Reading the interface between a minibinder and a FAS1 domain protein

The starting design is a 69-residue minibinder that rests its second and third helices, and the loop between them, against a bacterial FAS1 domain-containing protein.

Target: MKNWTSPMSLLLLLFFAFSNAQEPQNEQSSTSLIHFGNSILSNTENTTSHSVLLAALRASDLDCLLDYDAQFTVFAPSNAAFNKLSDVTKKLLLNPDNKEKLKAIMSYHIIAGKLSASNILRAMCRGNGEASFTTILGEKITATMNGIDIVLTDNKGNKAKIVTADSEQSNGFIHEIDSVFFPVNLF

Starting design: SMEYARKLANMLLKRLARMMKKVGGSDPGKFDKLKRLTRYVSAIDKEDMEPEEKEKVLEKYKKEIAKLD

The predicted pose of the binder on its target:
């Protein structure tokens, strides 16, 4: 029994050593995945204060995107943020005939790639207190400081404060915000 | 320097911890602000930034923390 010294046996031993000694991802990763997959979508499904956001993502066909392995950052309005909308705007969002408008609004809350709170703060530092980020809709949002808080401003001048930052998921970040963004090009 | 930026962040984190313990549940709004400050100061401390950039942001947070004390 001496074949473990061959080139293939050495690669197998290194694989087993790394798997067993360093990081068998099975138990800890499985425990994390027991919270229904740790994607942005799965987190939203398991967060009761984001039920309106979940419905909007599903109605606009963006749910599949956010379950994908590509990296995203979502500025997630809470149910309270959606409840601040006018009755006219709520009817717009709930009307199935406005699916493409809903998709544009939801896309305006999504950035391709990982954008942590510290990345936003660094970008603002380098931009003299201001930084802009392009969403998957193609329109920009602008980050500034107000006191201690990162405030995001849409192209219509609406402001949303980050209330819970850096909820890290398998495919990116979720930042909870207290207001809904609206793209200017939709209206 | 990076050593100075790190010392400033650690000082702020210790001050925030004391302030949160003092507030407890008596002022939930202030407690939430202190939690957000703690999260942001910790994030900046760990971020790969130039020391001067870290100091600039941390000094801003130092001023905001002083307003809450």
């Amino acid at each position: 029994m001496k074949n473990w010294t061959s080139p293939m046996s050495l690669l197998l031993l290194l694989f087993f050593a790394f798997s067993n000694a360093q990081e068998p991802q099975n138990e800890q990763s499985s425990t994390s995945l027991i919270h229904f997959g740790n994607s942005i979508l799965s987190n939203t499904e398991n967060t009761t204060s984001h039920s309106v956001l979940l419905a909007a993502l599903r109605a606009s066909d963006l749910d599949c995107l956010l379950d994908y392995d590509a990296q995203f950052t979502v500025f997630a309005p809470s149910n309270a943020a959606f409840n601040k909308l006018s009755d006219v705007t709520k009817k717009l969002l709930l009307n199935p005939d406005n699916k493409e408008k809903l998709k544009a609004i939801m896309s305006y809350h999504i950035i391709a790639g990982k954008l942590s709170a510290s990345n936003i703060l660094r970008a603002m530092c380098r931009g003299n207190g201001e930084a802009s980020f392009t969403t998957i809709l193609g329109e920009k949002i602008t980050a500034t400081m107000n006191g201690i808080d990162i405030v995001l401003t849409d192209n219509k001048g609406n402001k949303a404060k980050i209330v819970t930052a850096d909820s890290e998921q398998s495919n990116g970040f979720i930042h909870e915000i207290d207001s809904v963004f609206f793209p200017v090009n939709l209206f | 320097s990076m050593e100075y930026a790190r010392k400033l962040a650690n000082m702020l984190l210790k001050r925030l911890a004391r302030m949160m313990k003092k507030v407890g549940g008596s002022d939930p709004g202030k407690f939430d602000k202190l939690k957000r400050l703690t999260r942001y100061v910790s994030a900046i401390d760990k971020e790969d930034m130039e020391p001067e950039e870290k100091e600039k942001v941390l000094e801003k947070y130092k001023k905001e923390i002083a307003k809450l004390d």

The binder's loop lies by a target helix carrying Ser118, Leu121, Arg122 and Cys125, and both flanking helices reach Ile148 in a target loop. Throughout, residues numbered above 100 belong to the target and the rest to the binder. All structures and binding outcomes here come from computation, not measurement. Each design makes one replacement in the baseline, the best design so far.

The binder's loop residue Glu47 hydrogen-bonds to Ser118 and Asn119 and forms a salt bridge with Arg122. May I ask whether E47G is bad news for binding?

Result: No, it is predicted to be very good news, and E47G enters the baseline. Gly47 only grazes Ser118, while Asp48 takes over the salt bridge. Glycine's flexibility may let the loop settle more comfortably.

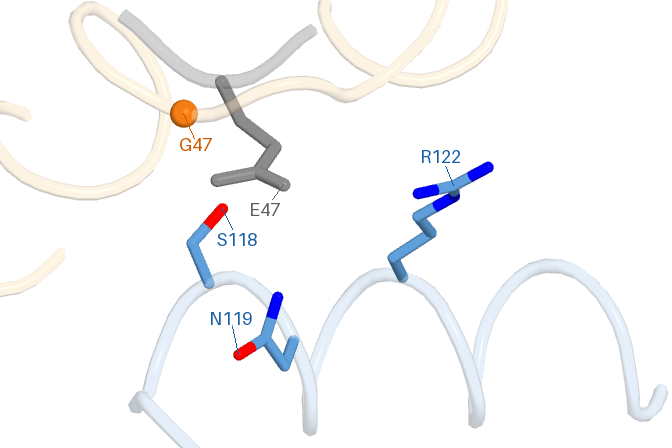
E47G beside target Ser118, Asn119 and Arg122, with the old side chain gray, the new residue orange and the target's residues blue. Here and below, any dashes link polar atoms that lie close in one sampled model; the text goes by what most predictions agree on, which may be fewer bonds.

Tyr40, on the second helix, lies against Ala117, Ile150 and Ala165. Does Y40K help or hurt?

Result: It hurts predicted binding badly. The binder can no longer be placed with confidence, so its new contacts are unknown. A charged lysine is probably a poor substitute for a ring on this nonpolar patch.

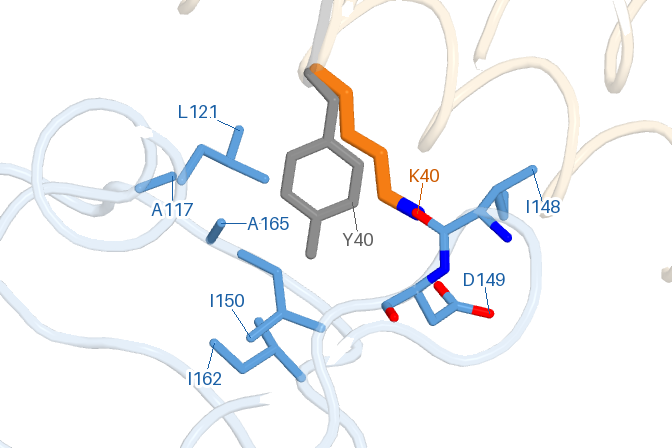
Y40K laid onto the baseline's pose, near target Ala117, Ile150 and Ala165.

Lys33, earlier on that helix, leans on Ile148. Does K33Q bring stronger binding than the baseline's?

Result: No, predicted binding weakens. Gln33 still meets Ile148, and Lys56 gains contact with Cys125, so the contacts do not explain the decline.

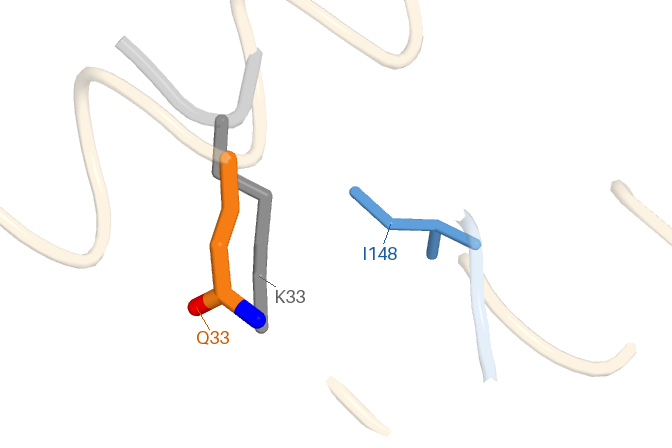
K33Q next to target Ile148.

In the loop, Asp48 now holds the salt bridge to Arg122. Is D48P bad news for binding?

Result: Yes, the prediction is worse. Pro48 merely brushes Ser118, Asn119 and Arg122. Losing the charge pair is a likely cost, and proline may also constrain the loop.

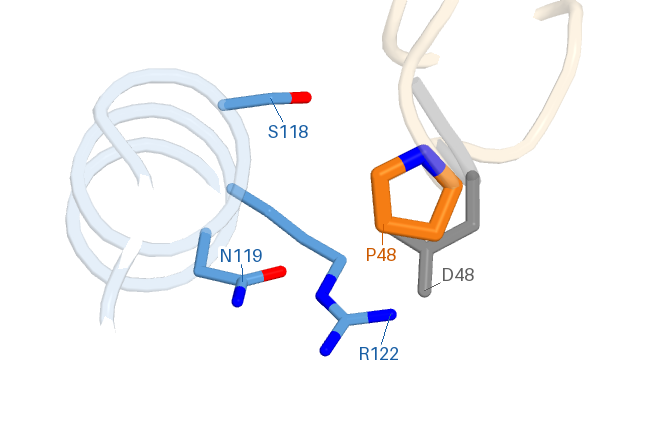
D48P with target Ser118, Asn119 and Arg122.

Val57, on the third helix, only just reaches Cys125. Does V57L help or hurt?

Result: It helps greatly in the prediction, and V57L joins E47G in the baseline. Leu57 nestles against Leu121 and Cys125, suggesting that the longer side chain fills a hydrophobic gap. The loop also gains a backbone hydrogen bond from Asp48 to Arg122 and contact between Met49 and Ser118.

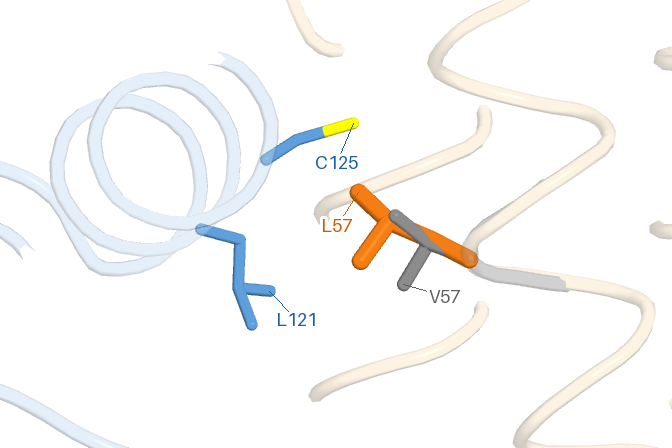
V57L facing target Leu121 and Cys125.

Ala43, on the second helix, lightly touches Ala117, Ser118 and Asp166. Does A43Y make binding stronger than the baseline's?

Result: No, computed binding weakens sharply. Tyr43 presses on Ala117, Ala165 and Asp166 and hydrogen-bonds to the backbone of Ala165. However, Arg36 loses its packing with Val163, Arg39 with Ala165, and Tyr40 with Ala117. The bulky ring seems to displace its neighbors.

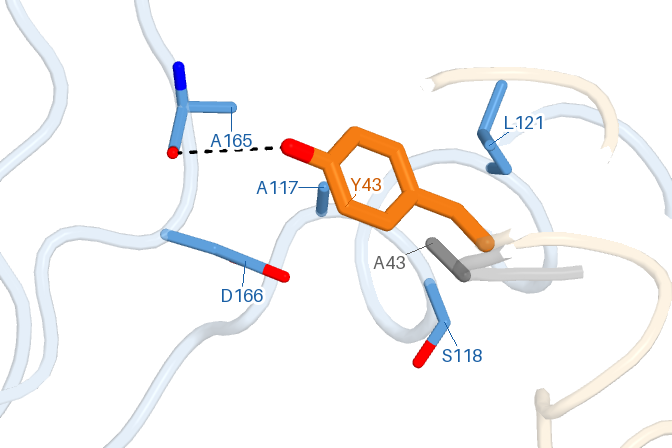
A43Y among target Ala117, Ala165 and Asp166.

The loop's Met49 rests on Ser118 and Arg122. Would you say M49Q is bad news for binding?

Result: Yes, very bad news, by the prediction. Gln49 hydrogen-bonds to Ser118 and still touches Arg122, but Asp48 loses its backbone hydrogen bond. Glu53 leaves Cys125 and gains a salt bridge to Arg122. The new polar bonds apparently cannot make up for methionine's nonpolar fit.

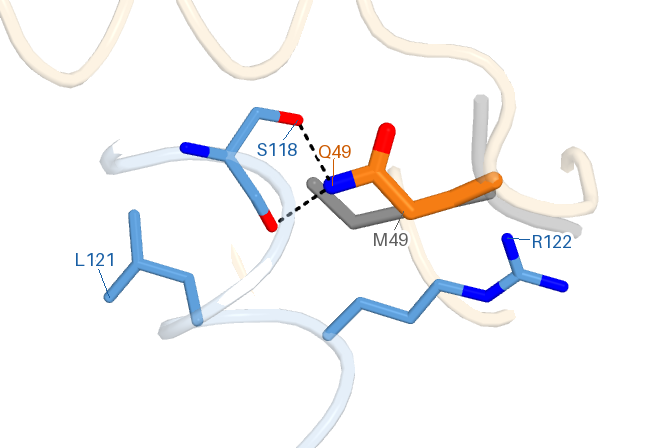
M49Q near target Ser118, Leu121 and Arg122.

Glu50, also in the loop, has no lasting contact with the target. Does E50I help or hurt?

Result: Neither, as predicted binding is about the same, and the baseline keeps Glu50. Isoleucine finds no steady partner either, which probably explains the indifference.

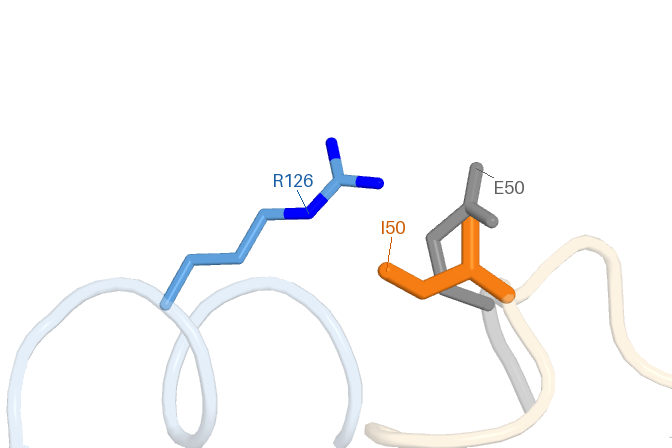
E50I shown with target Arg126.

Tyr61, on the third helix, sits against Met145 and Ile148 and hydrogen-bonds to the backbone of Ile148. Does Y61F give stronger binding than the baseline has?

Result: No, modelled binding weakens. Phe61 keeps both packing partners but has no hydroxyl for the hydrogen bond, the likeliest cause. Elsewhere, Arg39 loses its packing against Ala165.

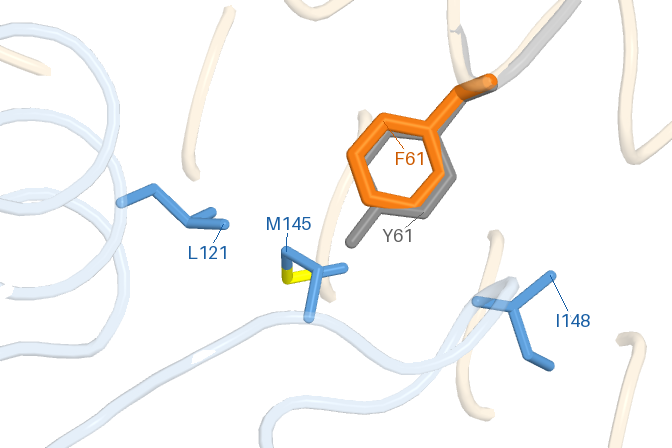
Y61F beside target Leu121, Met145 and Ile148.

Leu37 meets Ile148 from the second helix. May I ask whether L37M is bad news for binding?

Result: No, the prediction is neither good nor bad, and the baseline stands. Met37 also meets Ile148, so one large nonpolar side chain seems to serve much like the other.

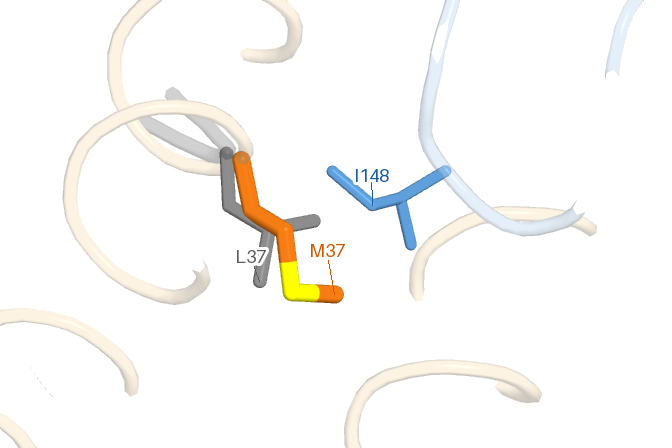
L37M next to target Ile148.

Leu57 is in contact with Leu121 and Cys125 on the target helix. Does L57A help or hurt?

Result: It hurts computed binding severely. Ala57 makes no stable contact, Met49 comes off Ser118, and both Lys60 and Tyr61 come off Met145. Like valine, alanine appears too short, and leucine's reach may steady the surrounding interface.

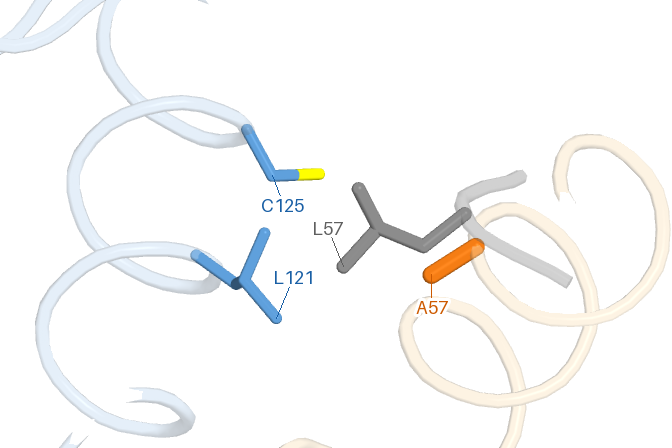
L57A facing target Leu121 and Cys125.

The ring of Tyr40 covers Ala117, Ile150 and Ala165. Does Y40F bring stronger binding than the baseline's?

Result: No, predicted binding weakens. Phe40 holds on to Ala117 and Ile150 but not Ala165. The milder penalty than with lysine suggests that the ring does much of the work and the hydroxyl completes the fit.

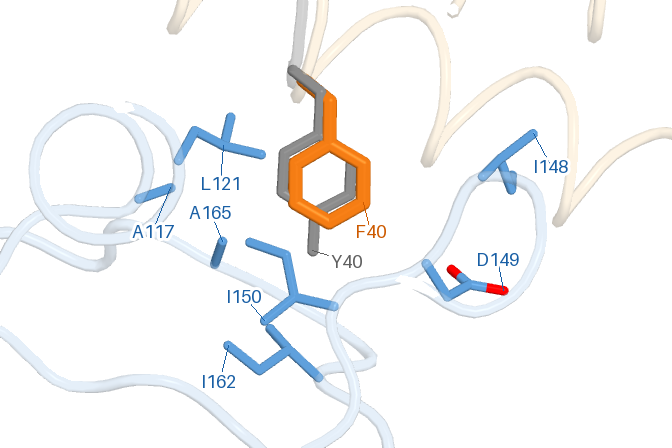
Y40F among target Ala117, Ile150 and Ala165.

Glu64, on the third helix, lies along Gly147 and Ile148. Is E64P bad news for binding?

Result: Yes, binding is expected to suffer. Pro64 retains only Ile148, while Arg36 loses Ile148 and Lys60 loses Met145. Proline cannot donate a helical backbone hydrogen bond, so it may distort this stretch.

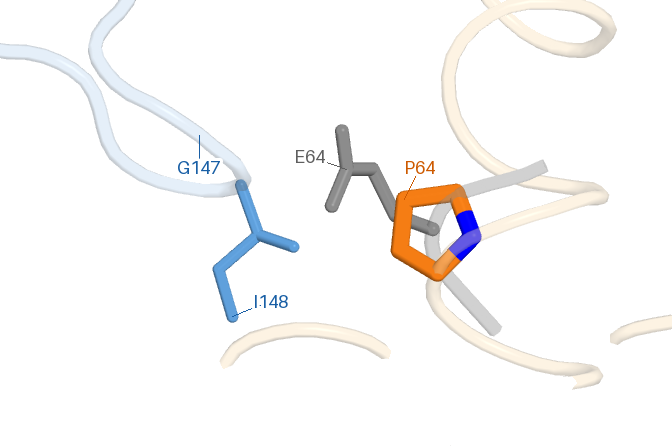
E64P by target Gly147 and Ile148.

Back on the second helix, Leu37 still leans on Ile148. Does L37A help or hurt?

Result: It helps predicted binding, and L37A enters the baseline. Ala37 still reaches Ile148. Tyr40 gains contact with Leu121 and Lys56 with Cys125, while Arg36 and Glu64 let go of Ile148. A side chain smaller than leucine or methionine may let the binder settle toward the target helix.

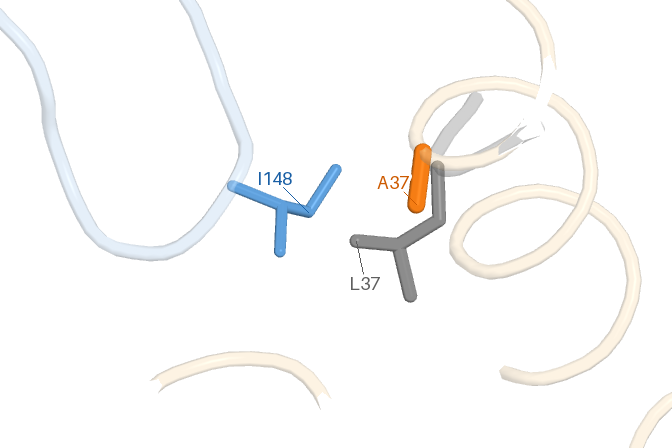
L37A next to target Ile148.

Met49 continues to lie across Ser118 and Arg122. Does M49H strengthen binding beyond the baseline's?

Result: No, modelled binding weakens. His49 keeps both contacts and adds a hydrogen bond to the backbone of Ser118, so contacts alone do not explain the loss. Taken with glutamine, it suggests a preference for a flexible, nonpolar side chain.

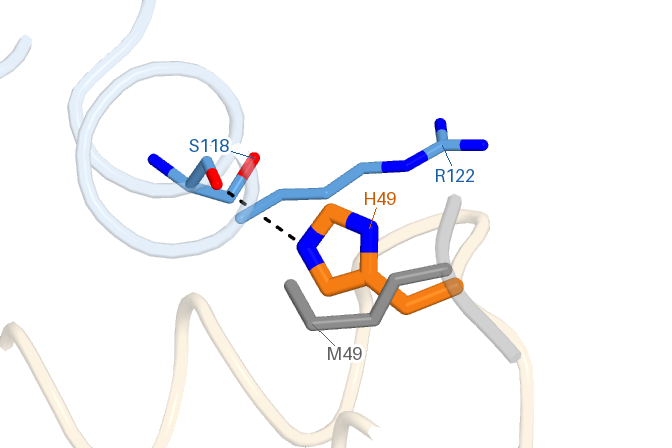
M49H beside target Ser118 and Arg122.

The best design of the series carries E47G, V57L and L37A. It is predicted to bind far better than the start, with a confidently modelled interface.

Final design: SMEYARKLANMLLKRLARMMKKVGGSDPGKFDKLKRATRYVSAIDKGDMEPEEKEKLLEKYKKEIAKLD

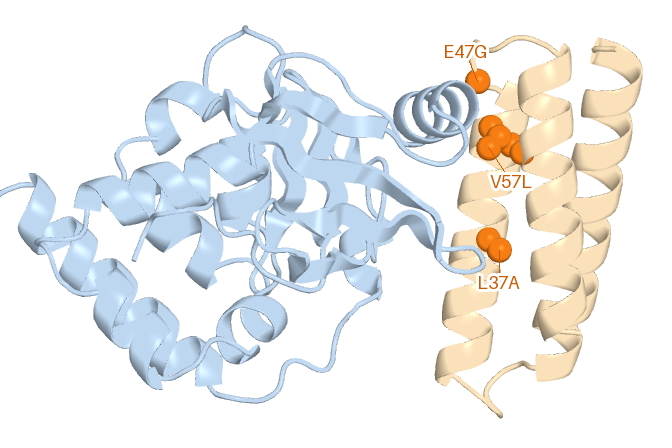
The whole final complex, with the target pale blue, the binder pale orange, and L37A, E47G and V57L as orange spheres.

Against this target, the predictions favor a largely nonpolar core. The binder needs leucine's reach at position 57 for target Leu121 and Cys125, methionine at 49 across Ser118 and Arg122, and tyrosines at 40 and 61. Tyr40 covers Ala117, Leu121 and Ile150, while Tyr61 packs by Met145 and bonds to the backbone of Ile148. Around that core, they favor small residues at 37 and 47, lysine over glutamine at 33, and aspartate at 48 beside Arg122.

They disfavor a charged lysine at 40, a bulky ring at 43, polar replacements at 49, short side chains at 57, proline at 48 or 64, and removing the hydroxyl from either core tyrosine. An added hydrogen bond is no guarantee of better predicted binding here, so judge each replacement by what happens to its neighbors as well.